# Side-chain substitutions in a nanobody against an FHA domain

The target is an FHA domain-containing protein from Microbacteriaceae: MRLPPAPVSYAIRIGSGDDIPLDVPVLLGRRPTVRGLDSGVAPRLLPVPSPTQEVSGTHLRIEQSGDAAVVTDLRSTNGTVVLRPGAQAVQLRPGESAVVLAGTVVEIGDGNIIEIIAAPIGDRREEGPE

The starting binder is a nanobody (VHH): QVQLQESGGGLVQPGGSLRLSCAASGSTSNIYRMGWYRQDPGKGRELVALILNDSTTNYAGSVKGRFTISRDNAKNTVYLEMSSLKPEDTAVYYCNARSWSRRQGKQSFWGQGTQVTVSS

Backbone model:
């Protein structure tokens, strides 16, 4: 019996910005709000530029659930498009959730590309180098 | 490389009906949605209806209940059935296809447009 792989921690990167951890759910949109959402955990609200208003006010949620990253379209007007590594693009149905892989990119309008990033967490090598 | 050819526009009286067609040709395998937009002179292009590969549809509020988008996969053709037409529906109607792949990137394809005029 082999040991299980190390747990994975997910983050997102919006455009060329810094990595944002998925330690809490993230809401992205032109003017994201929690109105009408009951998460129990306060989400991180990430506004994105939308000069042609292709991005809905509260467009999508991204969260880590166990070892999975999950993208949920929050019934956006113009849709959430997901491109998994090695796959063709899929536009999510309104309100649909999808499990996604590290390296997946998500597009929500007005050039906003979100990359799903993973790294091992808690991996402590017993190195005594010295 | 996708080519879109619209047809079916014309002049119609208020309350009338038209059927628009959009035939797609070329490299269509990476298309993830098709739709119809419309545009008045001097104004921005407005989404009218879209259809996903699984045939899920969505409509602008101003046309919901009056317009129906559909697809014939055997003919690579998308249709817009328009009924109860109003003068406010007068516009050039454009077919749109969107594709995205890692090798070719994100692409958007447009037809040449077809005029719909609703007047007495």
């Amino acid at each position: 019996m082999r040991l299980p792989p190390a747990p994975v921690s997910y983050a997102i990167r919006i455009g060329s910005g810094d990595d944002i951890p998925l330690d809490v759910p993230v809401l992205l949109g032109r003017r994201p709000t929690v109105r009408g959402l009951d998460s129990g955990v306060a989400p991180r609200l990430l506004p994105v530029p939308s000069p042609t208003q292709e991005v809905s006010g509260t467009h999508l949620r991204i969260e880590q659930s166990g070892d999975a990253a999950v993208v949920t379209d929050l019934r956006s007007t113009n849709g959430t498009v997901v491109l998994r590594p090695g796959a063709q693009a899929v536009q999510l149905r309104p309100g649909e959730s999808a499990v996604v892989l590290a390296g997946t990119v998500v597009e929500i309008g007005d050039g906003n590309i979100i990359e799903i990033i993973a790294a091992p967490i808690g991996d402590r090598r017993e190195e005594g180098p010295e | 490389q996708v080519q879109l050819q619209e047809s079916g526009g014309g002049l119609v009286q208020p309350g009338g009906s038209l059927r628009l067609s959009c035939a797609a040709s070329g490299s269509t395998s990476n298309i993830y949605r098709m739709g119809w937009y419309r545009q008045d002179p001097g104004k921005g292009r407005e989404l009218v209806a879209l259809i996903l590969n699984d045939s899920t549809t969505n409509y602008a509020g101003s046309v919901k209940g009056r317009f129906t988008i559909s697809r014939d996969n055997a003919k690579n053709t998308v249709y817009l059935e328009m009924s109860s037409l109003k003068p406010e529906d007068t516009a050039v109607y454009y077919c749109n296809a969107r594709s995205w792949s890692r090798r070719q990137g994100k692409q958007s394809f447009w037809g040449q447009g077809t005029q719909v005029t609703v007047s007495s």

The target's site includes strand residues V81, L83, G103, V105, E107 and I113, and a loop running from Q88 to P94. The binder's CDR1 and CDR2 meet the loop, while CDR3 covers the largely nonpolar strands. Numbering is sequential along each chain, not by an antibody scheme.

All structures and binding outcomes here are computed, not measured. Each mutant is made from, and compared with, the baseline: the best design so far. Substitutions are always in the binder.

## 1. N53R

N53, in CDR2, makes no lasting contact with the target. Does N53R bring about stronger binding than the baseline's?

Prediction: No; expected binding roughly matches, and the baseline stays. R53 lies against the target's Q88 and hydrogen-bonds to it and to the A89 backbone. These bonds may only repay the cost of immobilizing a long side chain.

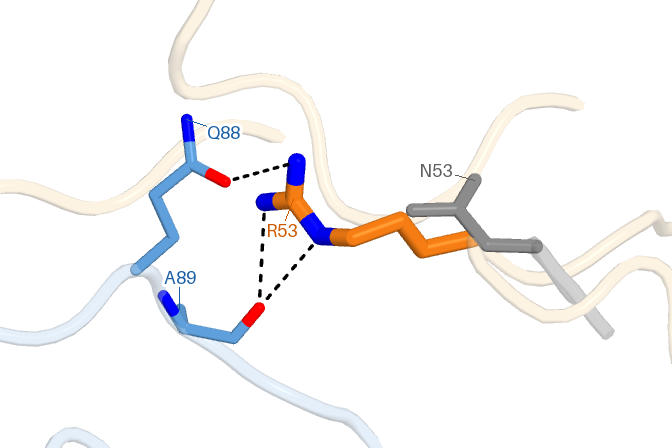
N53R near Q88 and A89, with the old side chain in gray, the new in orange and target residues in blue. These views use one predicted model apiece and draw its polar contacts as dashes; a bond that most other predictions lack is treated as absent in the text.

## 2. R102K

R102, in CDR3, rests on the target's L83 and hydrogen-bonds to the backbone of L83 and G103. Does R102K help, hurt or make no difference?

Prediction: It hurts, and is set aside. K102 only grazes L83. Lysine keeps the charge, but probably cannot bridge backbone oxygens as arginine's broad guanidinium group does.

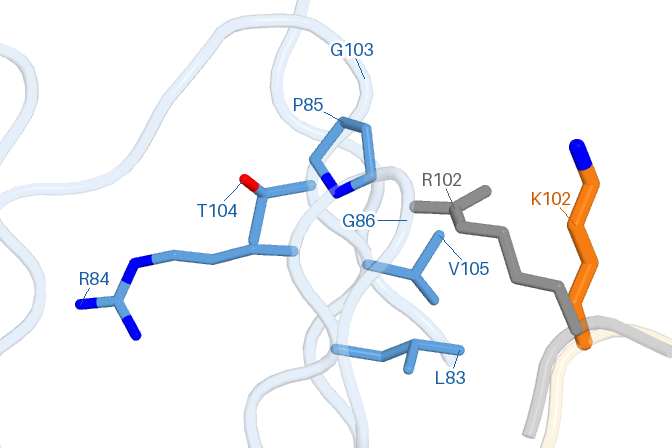
R102K near the target's L83, G103 and V105.

## 3. Y32N

Y32, in CDR1, sits against the target's V81, A89 and Q91. Which way does Y32N shift affinity?

Prediction: Sharply downward, so Y32 stays. No reliable bound arrangement emerges. A small polar amide probably cannot cover the surface that the aromatic ring does.

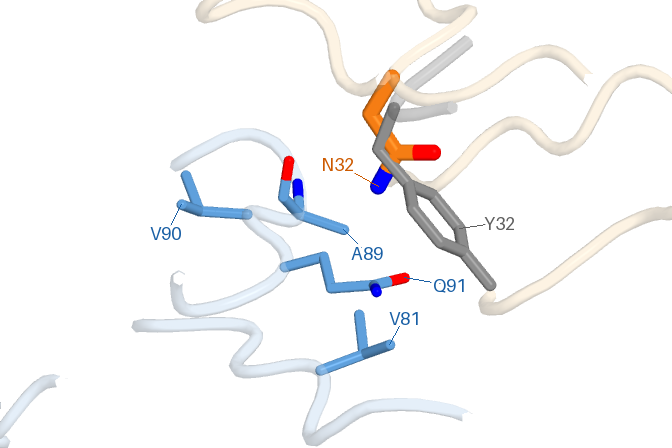
Y32N overlaid on the baseline pose, near the target's V81, A89 and Q91.

## 4. D54S

D54, in CDR2, forms a salt bridge with the target's R93. Does D54S strengthen binding?

Prediction: No, modelled binding weakens greatly, and D54 stays. The mutant's placement is uncertain, plausibly because neutral serine leaves R93 without its countercharge.

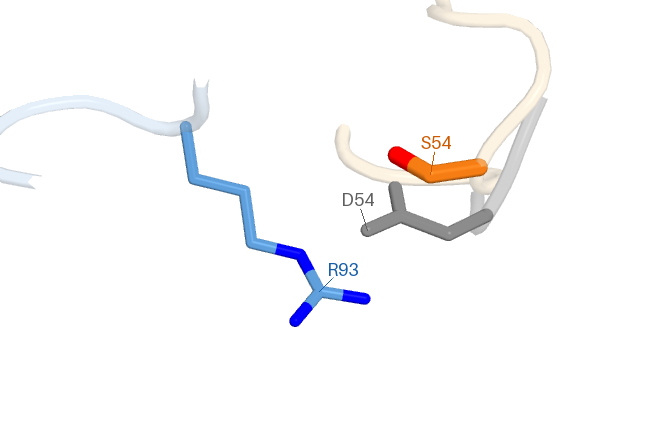
D54S beside the target's R93.

## 5. L52I

L52, in CDR2, leans on the target's Q91. Is L52I helpful, harmful or neutral?

Prediction: Very harmful, so L52 stays. The complex cannot be modelled with confidence. Isoleucine matches leucine in size but branches nearer the backbone, which may spoil the fit.

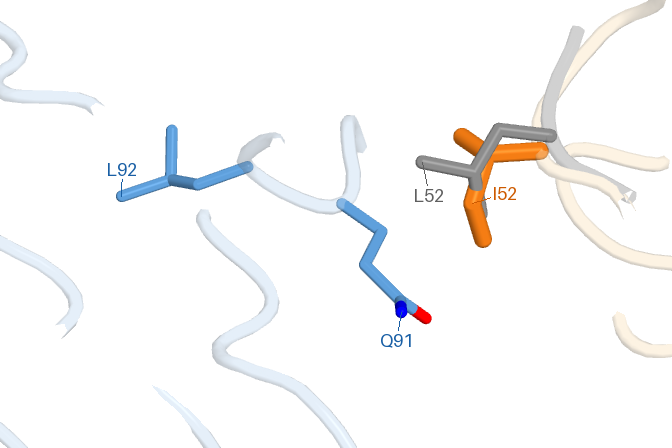
L52I overlaid on the baseline pose, near the target's Q91 and L92.

## 6. L52T

L52T puts a smaller, polar residue at the same contact with the target's Q91. In which direction does affinity move?

Prediction: Steeply downward; L52 again stays. No dependable pose is found. Threonine shares isoleucine's early branching, suggesting that shape matters here, and not just hydrophobicity.

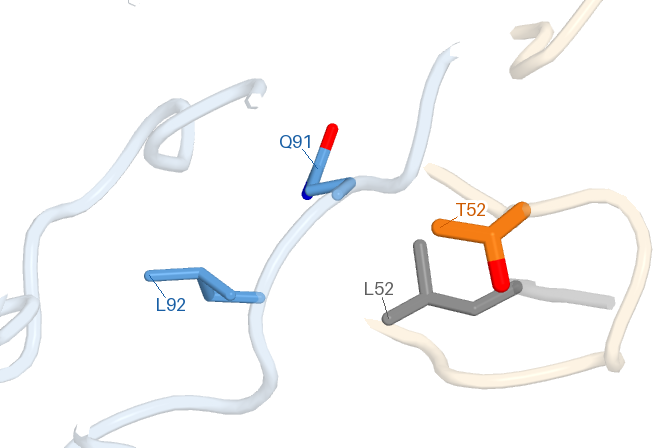
L52T near the target's Q91 and L92.

## 7. K106N

K106, in CDR3, lies along the target's E107 and forms a salt bridge with it. Does K106N give tighter binding?

Prediction: No, expected binding weakens, and K106 stays. The pose becomes unreliable. Asparagine probably lacks both the reach and the charge to engage E107.

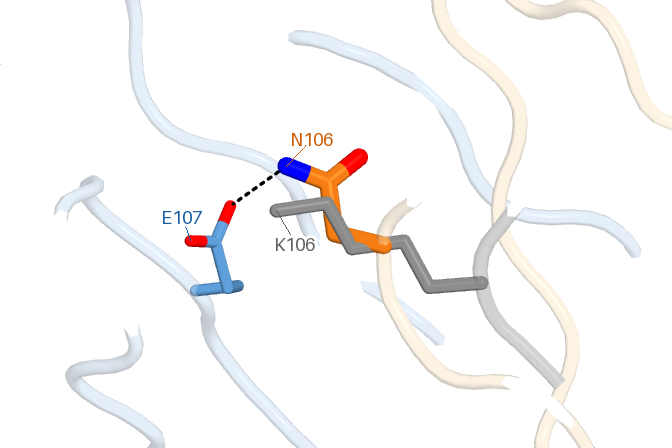
K106N beside the target's E107.

## 8. D54E

D54E lengthens the acid that pairs with the target's R93. Would you rate it a help, a hindrance or neutral?

Prediction: A major hindrance, so D54 stays. The mutant has no trustworthy docking position. Since the charge is unchanged, the salt bridge seems to depend on aspartate's shorter reach too.

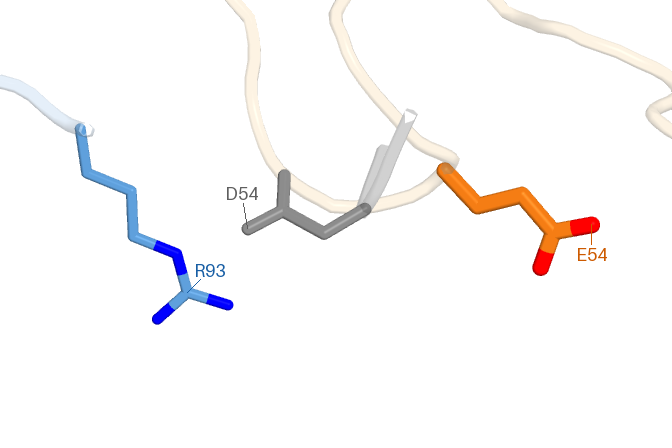
D54E overlaid on the baseline pose, beside the target's R93.

## 9. T56Y

T56, in CDR2, touches and hydrogen-bonds to the target's R93. Which way does T56Y move affinity?

Prediction: Upward; affinity likely rises, and this mutant becomes the baseline. Y56 gives up the hydrogen bond but lies against both R93 and P94. Aromatic rings stack well with arginine and proline, and the broader contact probably outweighs the loss.

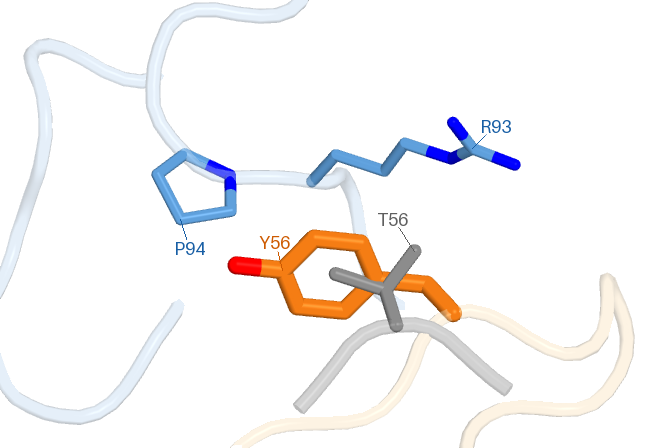
T56Y beside the target's R93 and P94.

## 10. W100L

W100, in CDR3, covers the target's V81, L83, A89, V105, V106 and E107. Does W100L improve on the baseline's binding?

Prediction: No, computed binding is far weaker, and W100 stays. No convincing complex forms. Leucine is nonpolar, but probably too small to span this patch.

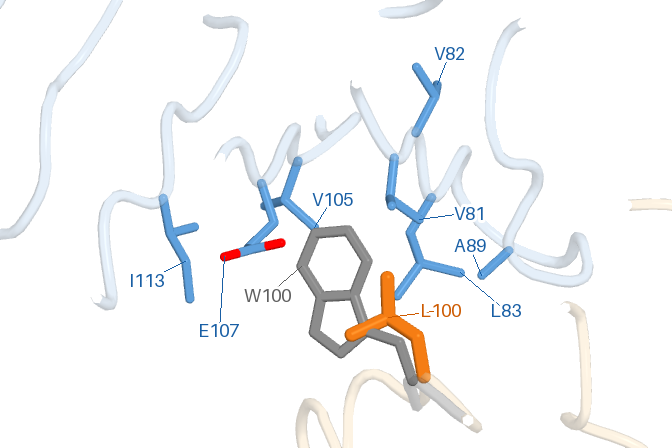
W100L overlaid on the baseline pose, near the target's V81, L83, V105 and I113.

## 11. Y56F + K106Q

Y56 contacts the target's R93 and P94, and K106 pairs with its E107. Does Y56F + K106Q help, hurt or change nothing?

Prediction: It hurts badly, and neither substitution is kept. The binder cannot be placed reliably. Losing the lysine's charge is a plausible cause, given K106N, but the missing tyrosine hydroxyl may also matter.

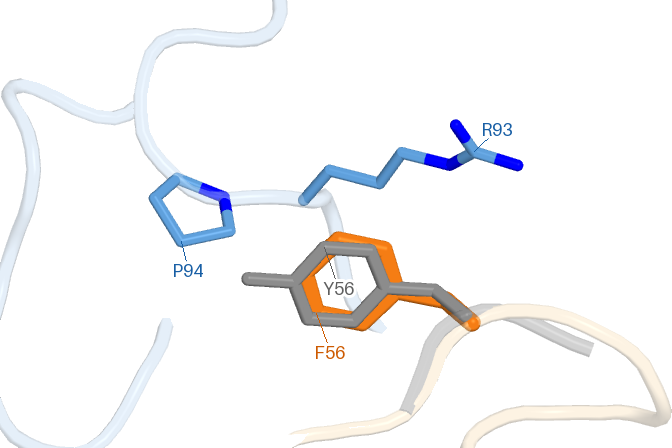
Y56F overlaid on the baseline pose, beside the target's R93 and P94.

## 12. R33Q + Y56V

R33, in CDR1, initially hydrogen-bonded to the target's Q91 but now only brushes it and N78. Y56 rests on R93 and P94. Where does R33Q + Y56V take affinity?

Prediction: Far downward; both are dropped. The bound arrangement is uncertain. Valine lacks the ring's broad face and glutamine removes a charge, but their effects cannot be separated.

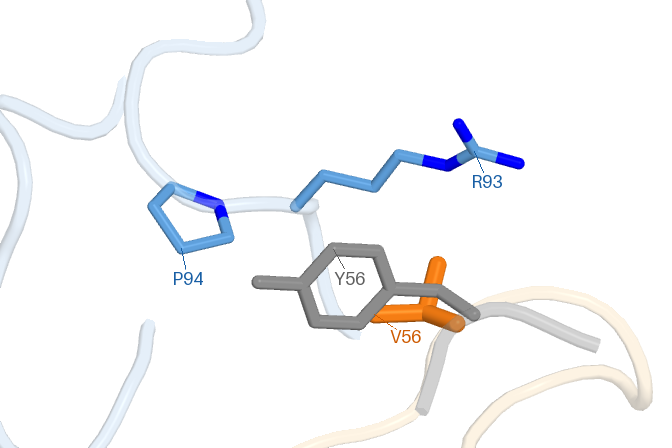
Y56V overlaid on the baseline pose, beside the target's R93 and P94.

## 13. N58Q + W100F

N58, in CDR2, has no persistent target contact, while W100 covers the nonpolar patch. Does N58Q + W100F bring stronger binding?

Prediction: Yes, stronger binding is expected, and both join the baseline. Q58 lightly touches the target's P94. F100 keeps most of tryptophan's contacts, losing V106 and reaching I113, and the binder's K106 gains a salt bridge with the target's E54. Phenylalanine may fit the patch more neatly, though neither substitution can be credited alone.

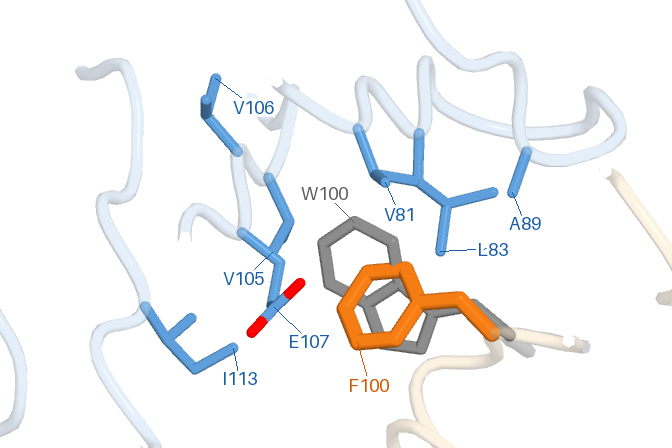
W100F among the target's V81, L83, A89, V105, E107 and I113.

## 14. F100W + S101G

F100 fills the nonpolar patch, and its CDR3 neighbor S101 skims the target's L83. Is F100W + S101G beneficial, damaging or neutral?

Prediction: Severely damaging; the baseline stands. No reliable pose results. Earlier baselines accommodated tryptophan, so glycine may be loosening the loop, but that substitution is not tested alone.

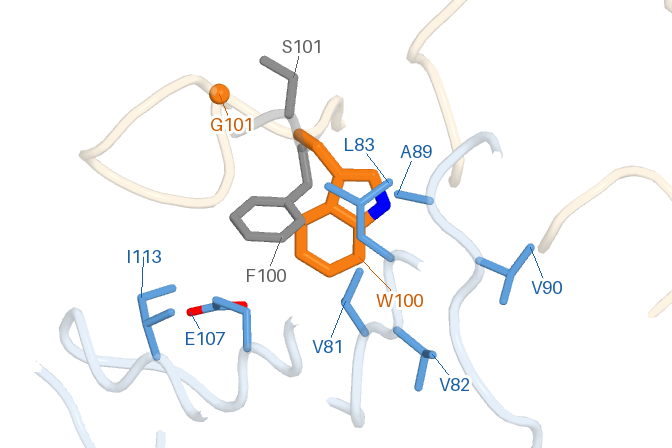
F100W + S101G overlaid on the baseline pose, near the target's V81, L83, A89 and I113.

## 15. R98L

R98, in CDR3, makes only glancing contact with the target's N78. In which direction does R98L shift affinity?

Prediction: Upward; affinity likely rises, and L98 enters the baseline. It has no steady target contact, and the binder's K106 loses its salt bridge with the target's E54. The contacts do not explain the gain; an effect on CDR3's shape is one possibility.

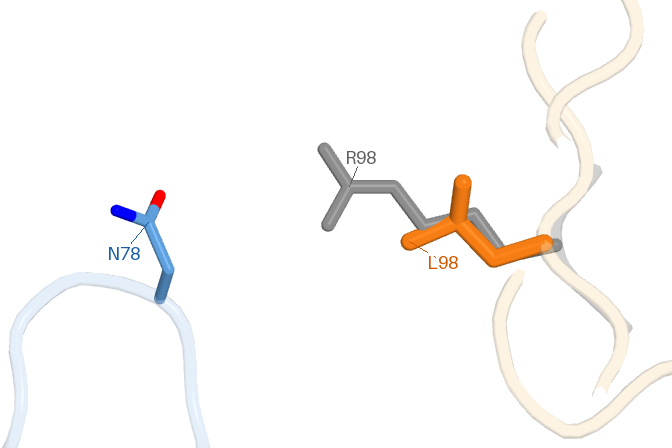
R98L near the target's N78.

## 16. F100Y + K106N

F100 sits on the nonpolar patch, and K106 pairs with the target's E107. Does F100Y + K106N tighten binding?

Prediction: No, modelled binding falls steeply, and neither is kept. The complex is poorly defined. K106N was already unfavorable alone, and a hydroxyl among nonpolar residues may add to the cost.

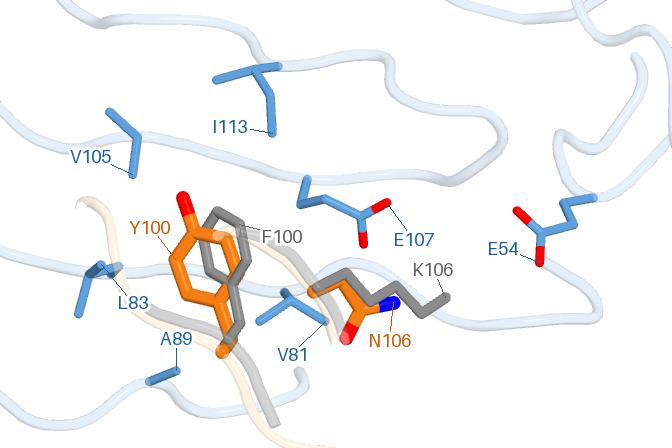
F100Y + K106N overlaid on the baseline pose, near the target's V81, L83, V105 and E107.

## 17. D54E

In the current baseline, D54 still pairs with the target's R93 but also lies near the like-charged E96. Does D54E help, hurt or prove neutral in this setting?

Prediction: It hurts, though less than before, and D54 stays. E54 of the binder loses the salt bridge and only grazes R93, again suggesting that the longer side chain misplaces the charge.

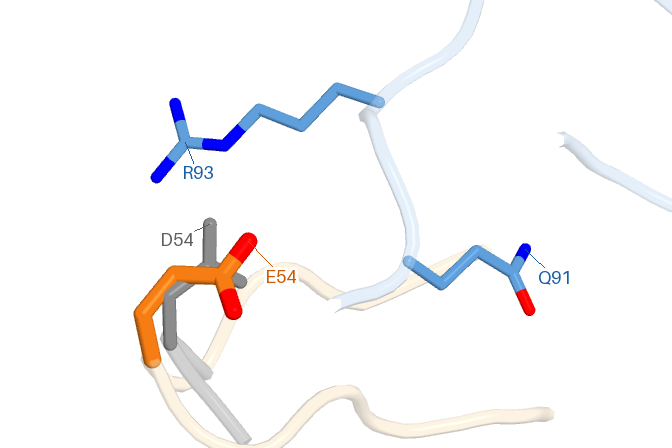
D54E near the target's Q91 and R93.

## 18. R33L + Y56F

R33 lightly touches the target's N78 and Q91, and Y56 lies on R93 and P94. Which way does R33L + Y56F send affinity?

Prediction: Strongly downward; both are discarded. No credible pose emerges. R33 may matter more than its light contacts suggest, or the Y56 hydroxyl may be needed; neither change is isolated.

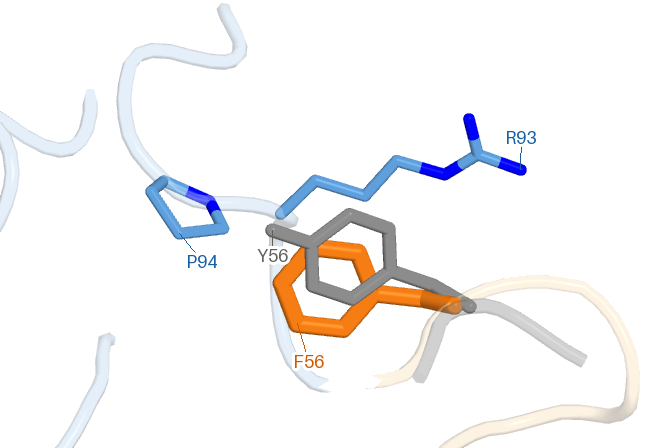
Y56F overlaid on the baseline pose, beside the target's R93 and P94.

## What this target wants from a binder

The best design is mutant 15, carrying T56Y + N58Q + R98L + W100F. It has a confidently modelled interface and is predicted to bind far better than the starting nanobody.

Its sequence is: QVQLQESGGGLVQPGGSLRLSCAASGSTSNIYRMGWYRQDPGKGRELVALILNDSYTQYAGSVKGRFTISRDNAKNTVYLEMSSLKPEDTAVYYCNALSFSRRQGKQSFWGQGTQVTVSS

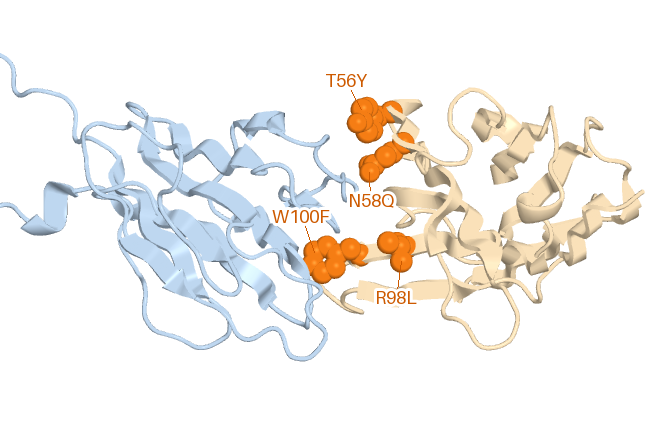
The final complex, with the target in pale blue, the binder in pale orange and side chains that differ from the start as orange spheres.

The predictions favor aromatic rings at three binder positions: F100 on the target's patch around V81, L83, V105 and I113; Y32 against V81, A89 and Q91; and Y56 over R93 and P94. Between the tyrosines, position 52 prefers leucine against the target's Q91. The binder's S29 retains a backbone hydrogen bond with Q88, though it is never varied.

Charged contacts appear to need the right geometry: short, acidic D54 for the target's R93, long, basic K106 for E107, and R102 for the backbone at G103. Leucine is favored over arginine at binder position 98, for reasons the contacts leave open.

The predictions argue against replacing the rings at 32 and 100 with small side chains, branching near the backbone at 52, and neutralizing 54 or 106. Even the conservative L52I, D54E and R102K are expected to weaken binding. Changing R33 or removing the Y56 hydroxyl also looks risky, although these are tested only in combinations.